A minibinder for a sensory rhodopsin transducer

We start with a 68-residue minibinder that lays its second strand alongside a strand of its target, a sensory rhodopsin transducer from Bacillota, and rests a helix beside that pairing. Every structure and outcome here is computed rather than measured, so each statement about binding is a prediction.

Here is the target: MQETTYSRWLISDMYYPSESIEGPIKSHEAICVLNTNDQDAGLTITLYFEDREPMQLAPQRCPARRNVHIRMDEARTADGSGVPMDTPYAAVVESTQPVAVQYSRADARQRALGIMTTIAQPMG

And here is the starting binder: HDDDDDDDEYVVIHVLVTFRGGGLVVNALSVLFNANDPEEPEDARELIRRFLRKRPGYRATIFVERLQ

Structure prediction before any mutation:
Amino acid sequence: MQETTYSRWLISDMYYPSESIEGPIKSHEAICVLNTNDQDAGLTITLYFEDREPMQLAPQRCPARRNVHIRMDEARTADGSGVPMDTPYAAVVESTQPVAVQYSRADARQRALGIMTTIAQPMG
Amino acid sequence: HDDDDDDDEYVVIHVLVTFRGGGLVVNALSVLFNANDPEEPEDARELIRRFLRKRPGYRATIFVERLQ
Repeated sequence: MQETTYSRWLISDMYYPSESIEGPIKSHEAICVLNTNDQDAGLTITLYFEDREPMQLAPQRCPARRNVHIRMDEARTADGSGVPMDTPYAAVVESTQPVAVQYSRADARQRALGIMTTIAQPMG
Repeated sequence: HDDDDDDDEYVVIHVLVTFRGGGLVVNALSVLFNANDPEEPEDARELIRRFLRKRPGYRATIFVERLQ
């Protein structure tokens, strides 16, 4: 358990497209967090960009002994700003408990459907 | 493009990316497309190129499945 759970995680290739072709699946992304601890995990998520200052999302939480899926199309800063579309970015996830973090993306900008998934990179 | 159901041939390409020197899969892309559609094969190739371009220095293994 300790070998696979950490308090800081990196996701280095994220992208929220503004377009999806007509169909049942829309382009979207999620950060998925698993908290196996007996205490709630407070989550601080900071987005990094190629050409602007980092953006911190409003505080997130993963309750004790639960998982959460944080949709980037739904995520907001405390003042209500959304994740910029059509903009390459990356994320750092910091947690008050050791957690496991995964990222997924559905890319439906074309008729071929792309599904990407990764375990986030731990920082310790 | 031509989307005739009795001519459809659905394919999934899986691209598994491992950290260099290890066997641990770090990242995976799966692309579902109709191989008989005039545009979808190139869409799939471009998705894979974009994915790999962002991951220089990793080892990629590719698997192809036919869905029938």

Binder residues V26, A28, S30 and L32 use their backbones to hydrogen-bond with target T118, T117, I115 and L113. Along the helix, binder L47 and F51 supply hydrophobic packing. Around them, binder D37 forms a salt bridge with target R111, R50 with target D107, and K54 and R55 with target D13. Each candidate is made from the best design so far, the incumbent, and compared with it.

We begin with N to R at position 27 and A to T at position 44. This variant is predicted to bind less avidly than the incumbent. Arginine keeps the asparagine's contacts with target T118 but drops its hydrogen bond to the T117 backbone, and binder V26 loses its bond to T118. Position 44 only grazes target A112 either way, so the loosened strand is the likelier cost.

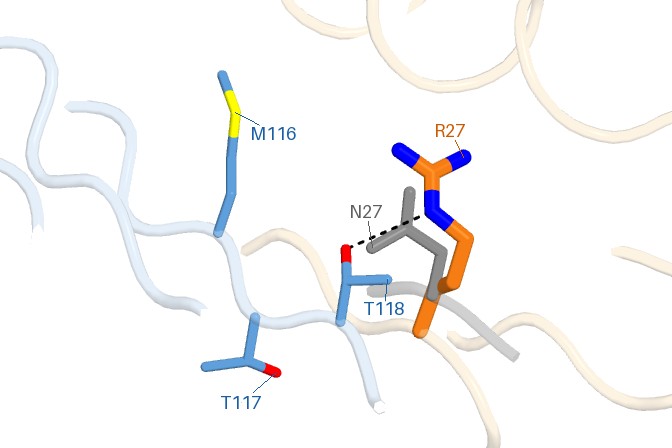
N to R at binder position 27, near target M116, T117 and T118, with the old side chain gray, the new one orange and target residues blue. In every panel, a dashed line is a polar contact in that particular model; some don't hold up in repeat predictions, and the text doesn't count them.

Next come V to L at position 26 and E to D at position 40. Swapping these in is predicted to leave a weaker binder. Leucine retains the backbone bond to target T118, and aspartate stays against target R111 and even adds a salt bridge. The contacts do not explain the loss.

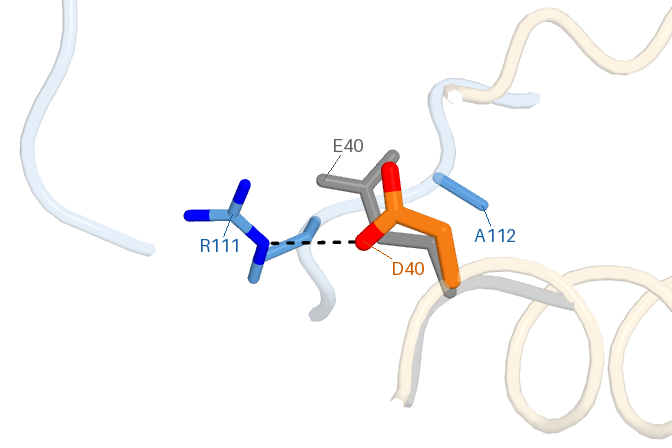
E to D at binder position 40, with target R111 and A112.

Now take F to L at position 33 and R to W at position 50. In the model, these changes seem to hurt. Leucine still rests on target A112. Tryptophan packs against target Y15 but gives up the salt bridge to D107, while binder N27 trades its bonds to target T117 and T118 for one to D13. The new packing apparently does not repay the lost polar contacts.

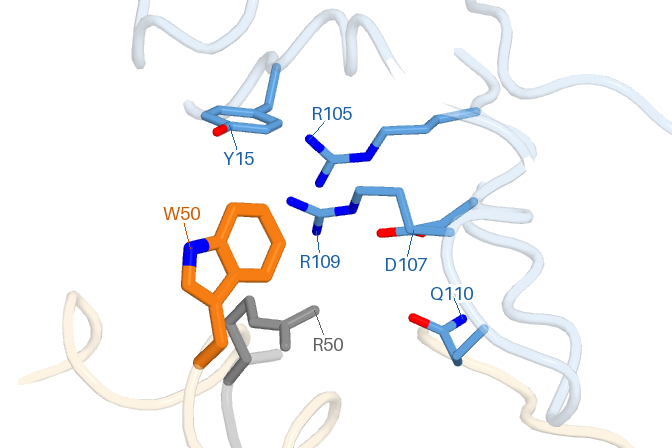
R to W at binder position 50, among target Y15, R105, D107, R109 and Q110.

The next candidate combines E to W at position 40, A to L at position 44 and R to Y at position 55. It is expected to bind far less avidly, and the model finds no reliable placement for it. Charged side chains facing target R111 and D13 both become aromatic, and a small residue near A112 grows. Lost charge pairing or crowding could be responsible.

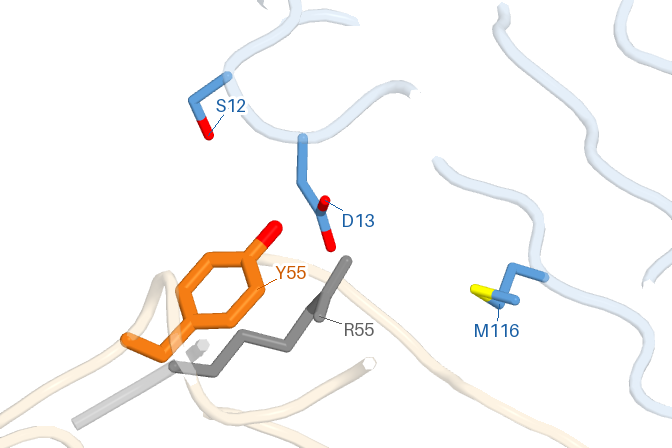
R to Y at binder position 55, with target S12, D13 and M116.

Consider D to A at position 37 with R to M at position 55. These substitutions are expected to weaken binding. The salt bridges to target R111 and D13 vanish, and neither replacement keeps a steady contact. Binder K54 also ends up near the like charge of target R105, and binder N27 loses its bonds to the target strand. The loop charges plausibly help hold the binder in position.

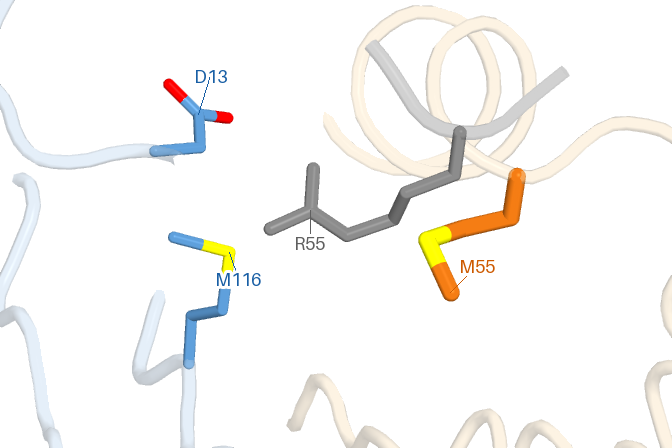
R to M at binder position 55, beside target D13 and M116.

We turn to L to N at position 32 and F to E at position 51. The changes seem to hurt predicted binding badly, leaving the docking uncertain. L32 pairs with target L113 through its backbone, and F51 covers target M116. Asparagine is a poorer strand former than leucine, and a carboxylate is a poor partner for methionine, so either could contribute.

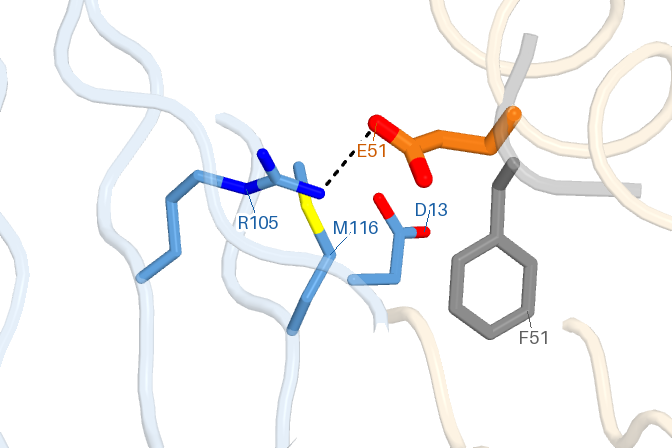
F to E at binder position 51, with target D13, R105 and M116.

Here we have L to G at position 32, R to A at position 50 and R to F at position 55. This variant is predicted to bind much less avidly, and no dependable complex emerges. Glycine can make the backbone bond to target L113, but its flexibility may unsettle the strand. The arginines that pair with target D107 and D13 are also gone.

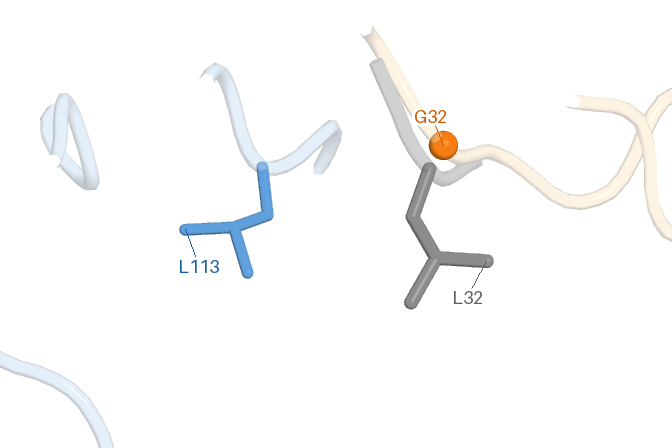
L to G at binder position 32, opposite target L113.

Next are L to M at position 29, S to R at position 30 and E to Q at position 40. Swapping them in is predicted to give a weaker binder. Methionine touches target M116 but loses the leucine's contact with G114. Arginine keeps the backbone pairing with target I115, and glutamine still lies against R111, now without a complementary charge. Binder N27 also lets go of target T117, so several small losses may add up.

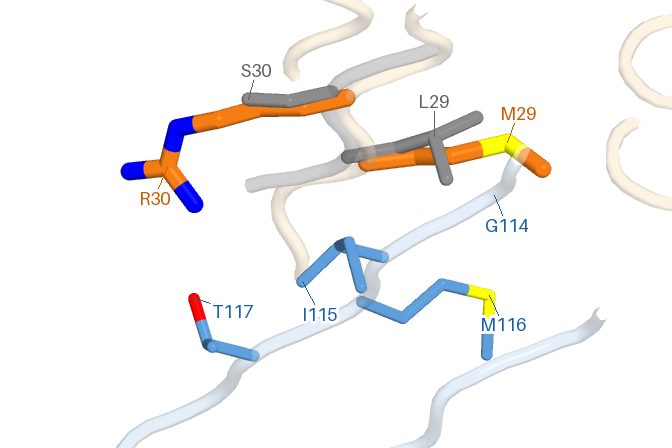
S to R at binder position 30 and L to M at position 29, along target G114, I115, M116 and T117.

Now we try S to T at position 30, F to A at position 51 and R to H at position 55. By prediction, these changes hurt a great deal, and the binder has no trustworthy position. Threonine should still permit backbone pairing with target I115. The more obvious suspects are the loss of the ring over target M116 and of the full positive charge facing D13.

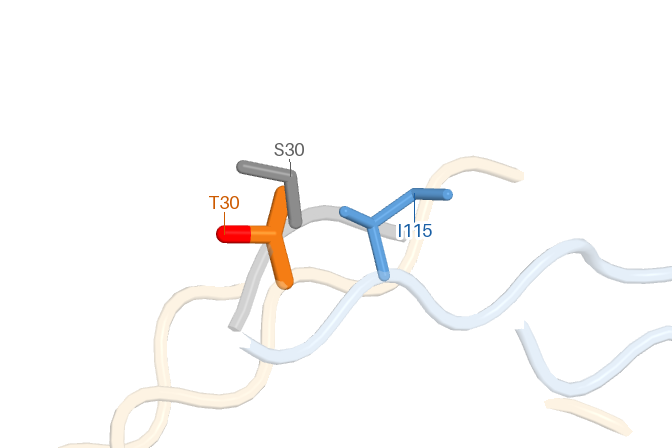
S to T at binder position 30, opposite target I115.

The following candidate has S to M at position 30, D to E at position 43 and A to Y at position 44. It is predicted to bind far less avidly, and cannot be docked with confidence. All the side chains grow, at positions facing target I115, Q110 and A112 respectively. Crowding is a reasonable guess, particularly with tyrosine replacing alanine.

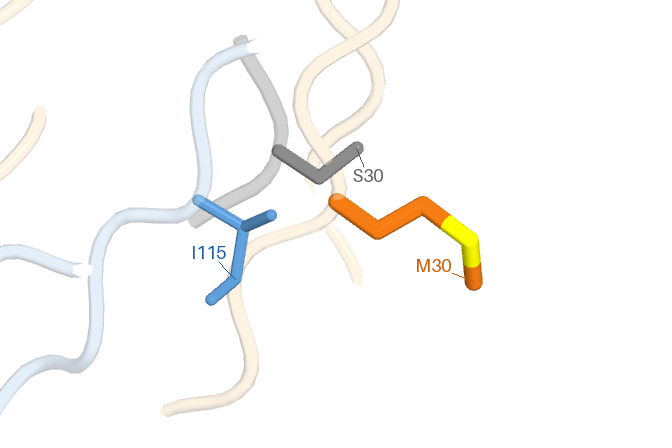
S to M at binder position 30 near target I115, with the variant laid onto the earlier design's pose.

Take V to I at position 31 and L to M at position 32. This swap is expected to leave a weaker binder. Methionine preserves the backbone bond to target L113, and isoleucine brushes A112 and L113 as valine does, though no longer G114. So small a difference offers little explanation.

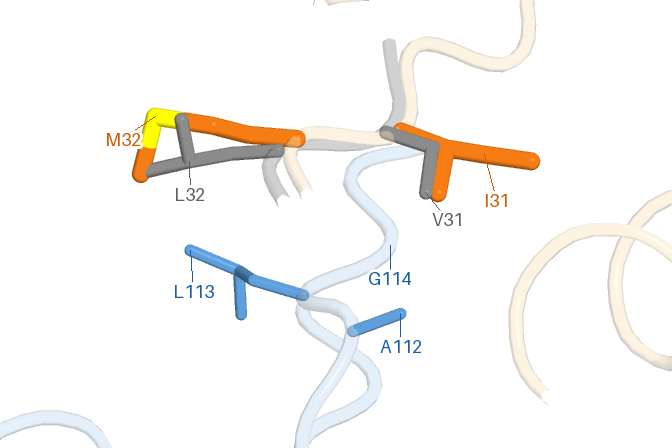
L to M at binder position 32 and V to I at position 31, with target A112, L113 and G114.

We move to V to Q at position 26, A to I at position 28 and D to Q at position 43. In the model, these changes seem to help. Binder Q43 keeps the packing on target Q110 and adds hydrogen bonds to the backbone of R111 and A112, which its amide can donate and a carboxylate cannot. I28 stays paired with target T117, and its branching suits a strand. Position 26 loses its bond to target T118, and binder N27 its bond to T117. The grip on the target loop is an appealing explanation, though it is not tested alone. All three changes carry forward into the new incumbent.

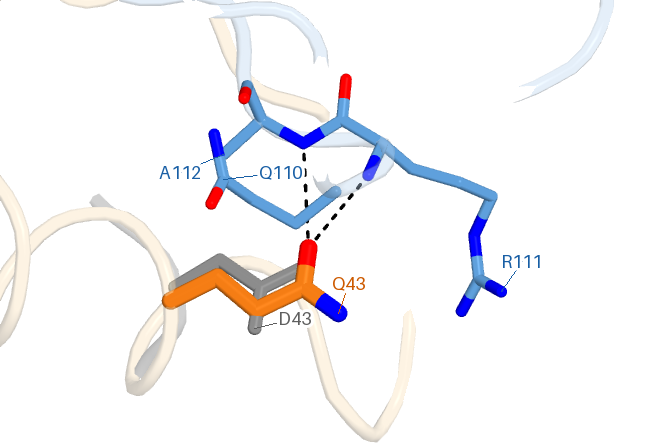
D to Q at binder position 43, with target Q110, R111 and A112.

On that background come N to H at position 27 and L to F at position 47. The variant is expected to bind less avidly than the incumbent. Histidine keeps the hydrogen bond to target T118 and adds packing there. Phenylalanine trades contact with target A112 for G114, while binder L29 loses G114 and binder K54 loses a salt bridge to target E50. The ring may be displacing its neighbors.

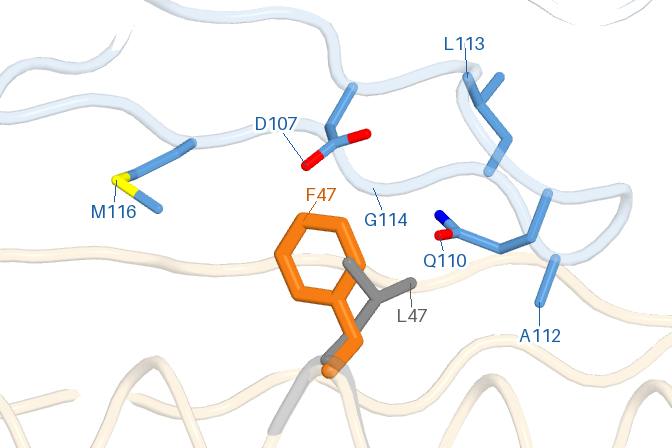
L to F at binder position 47, among target D107, Q110, A112, L113, G114 and M116.

Next we pair F to Y at position 51 with R to H at position 55. Swapping these in is predicted to leave a much weaker binder. Tyrosine leaves target M116 to hydrogen-bond with R105 and D107, and histidine offers target D13 only a hydrogen bond in place of a salt bridge. Despite some new strand packing, binder I28 unpairs from target T117, and binder L47 loses D107 and A112. The new polar contacts seem to come at the expense of the overall fit.

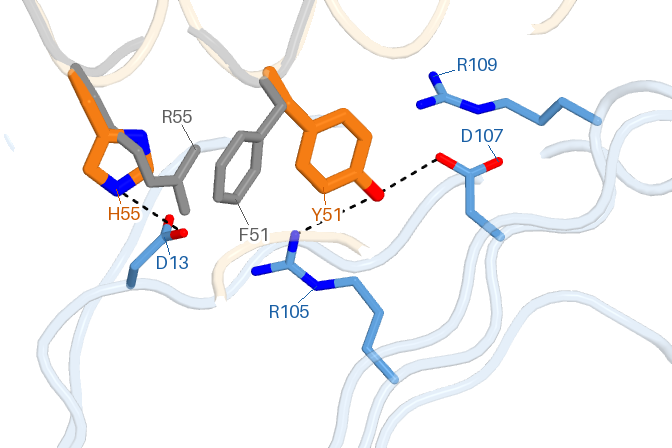
F to Y at binder position 51 and R to H at position 55, with target D13, R105, D107 and R109 and the old binder laid onto the new pose.

Now consider N to H at position 27 with T to R at position 61. These changes seem to help predicted binding. Histidine again hydrogen-bonds to target T118 and packs on it, and binder Q26 gains a backbone bond to target I119, extending the strand pairing. Position 61, on the third strand, has no steady target contact before or after, though an indirect effect is possible. Both changes join the incumbent, and the result casts more suspicion on F47 in the earlier histidine candidate.

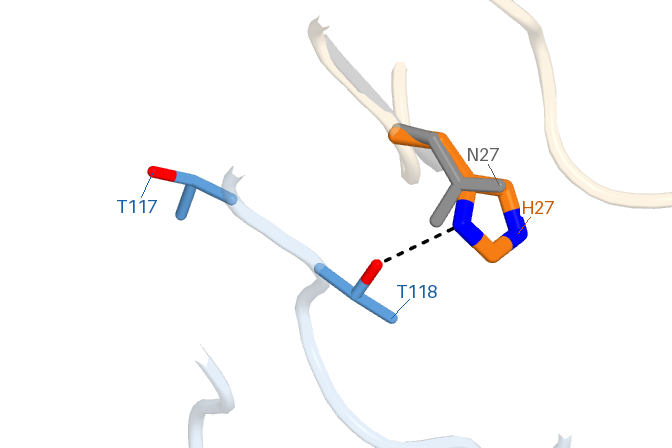
N to H at binder position 27, beside target T117 and T118.

Then come S to T at position 30, L to I at position 32 and L to F at position 47. This variant is predicted to bind less avidly. Both strand positions keep their backbone bonds, isoleucine adds packing on target L113, and binder K54 gains a salt bridge to target D13. Phenylalanine, however, leaves target Q110 for L113 and G114, and binder L29 again loses G114. That repetition suggests the ring intrudes on the strand's packing.

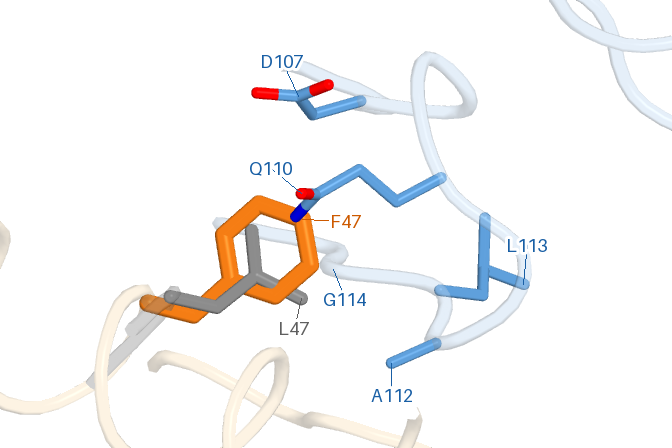
L to F at binder position 47, with target D107, Q110, A112, L113 and G114.

We also have F to W at position 19 and E to K at position 40. Swapping them in is expected to weaken binding sharply, and the model settles on no convincing arrangement. Binder F19 only skims target Q121, whereas E40 forms a salt bridge with target R111 in the incumbent. Lysine would turn that attraction into repulsion, although the bulkier tryptophan may share the blame.

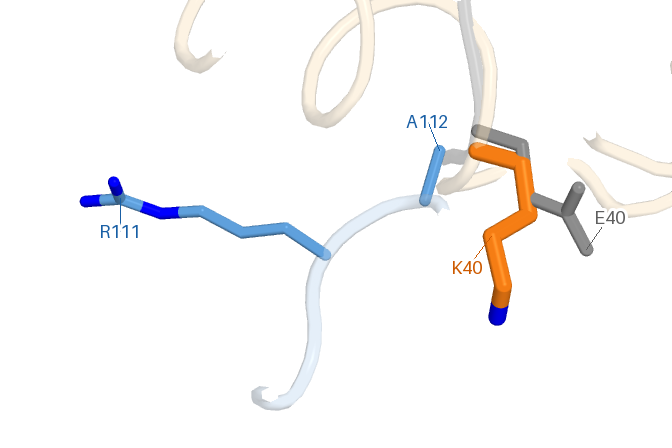
E to K at binder position 40, near target R111 and A112.

The best design overall therefore carries Q26, H27, I28, Q43 and R61. It has a confidently modeled interface and is predicted to bind far better than the start.

Its sequence is: HDDDDDDDEYVVIHVLVTFRGGGLVQHILSVLFNANDPEEPEQARELIRRFLRKRPGYRARIFVERLQ

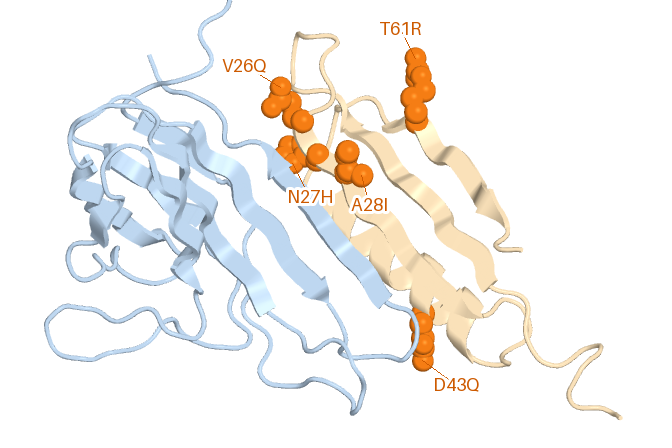
The whole final complex, with the target pale blue, the binder pale orange and the side chains that differ from the start as orange spheres.

So what does this target want? Because changes always arrive in groups, individual preferences remain inferences. The predictions favor a binder strand paired with target L113 through I119 by way of positions 26, 28, 30 and 32, with histidine at 27 against target T118. They favor hydrophobic L29, F33, L47 and F51 over target A112, G114 and M116, and a glutamine at 43 that can donate hydrogen bonds to the backbone of the target loop. Around the edge, they favor acidic binder residues at 37, 39 and 40 facing target R111, and basic ones at 50, 54 and 55 facing target D107 and D13.

The predictions disfavor removing or reversing those charges, enlarging the side chains at 30, 44 or 47, and replacing L32. Every candidate that replaces F51, even with tyrosine, is predicted to fare far worse.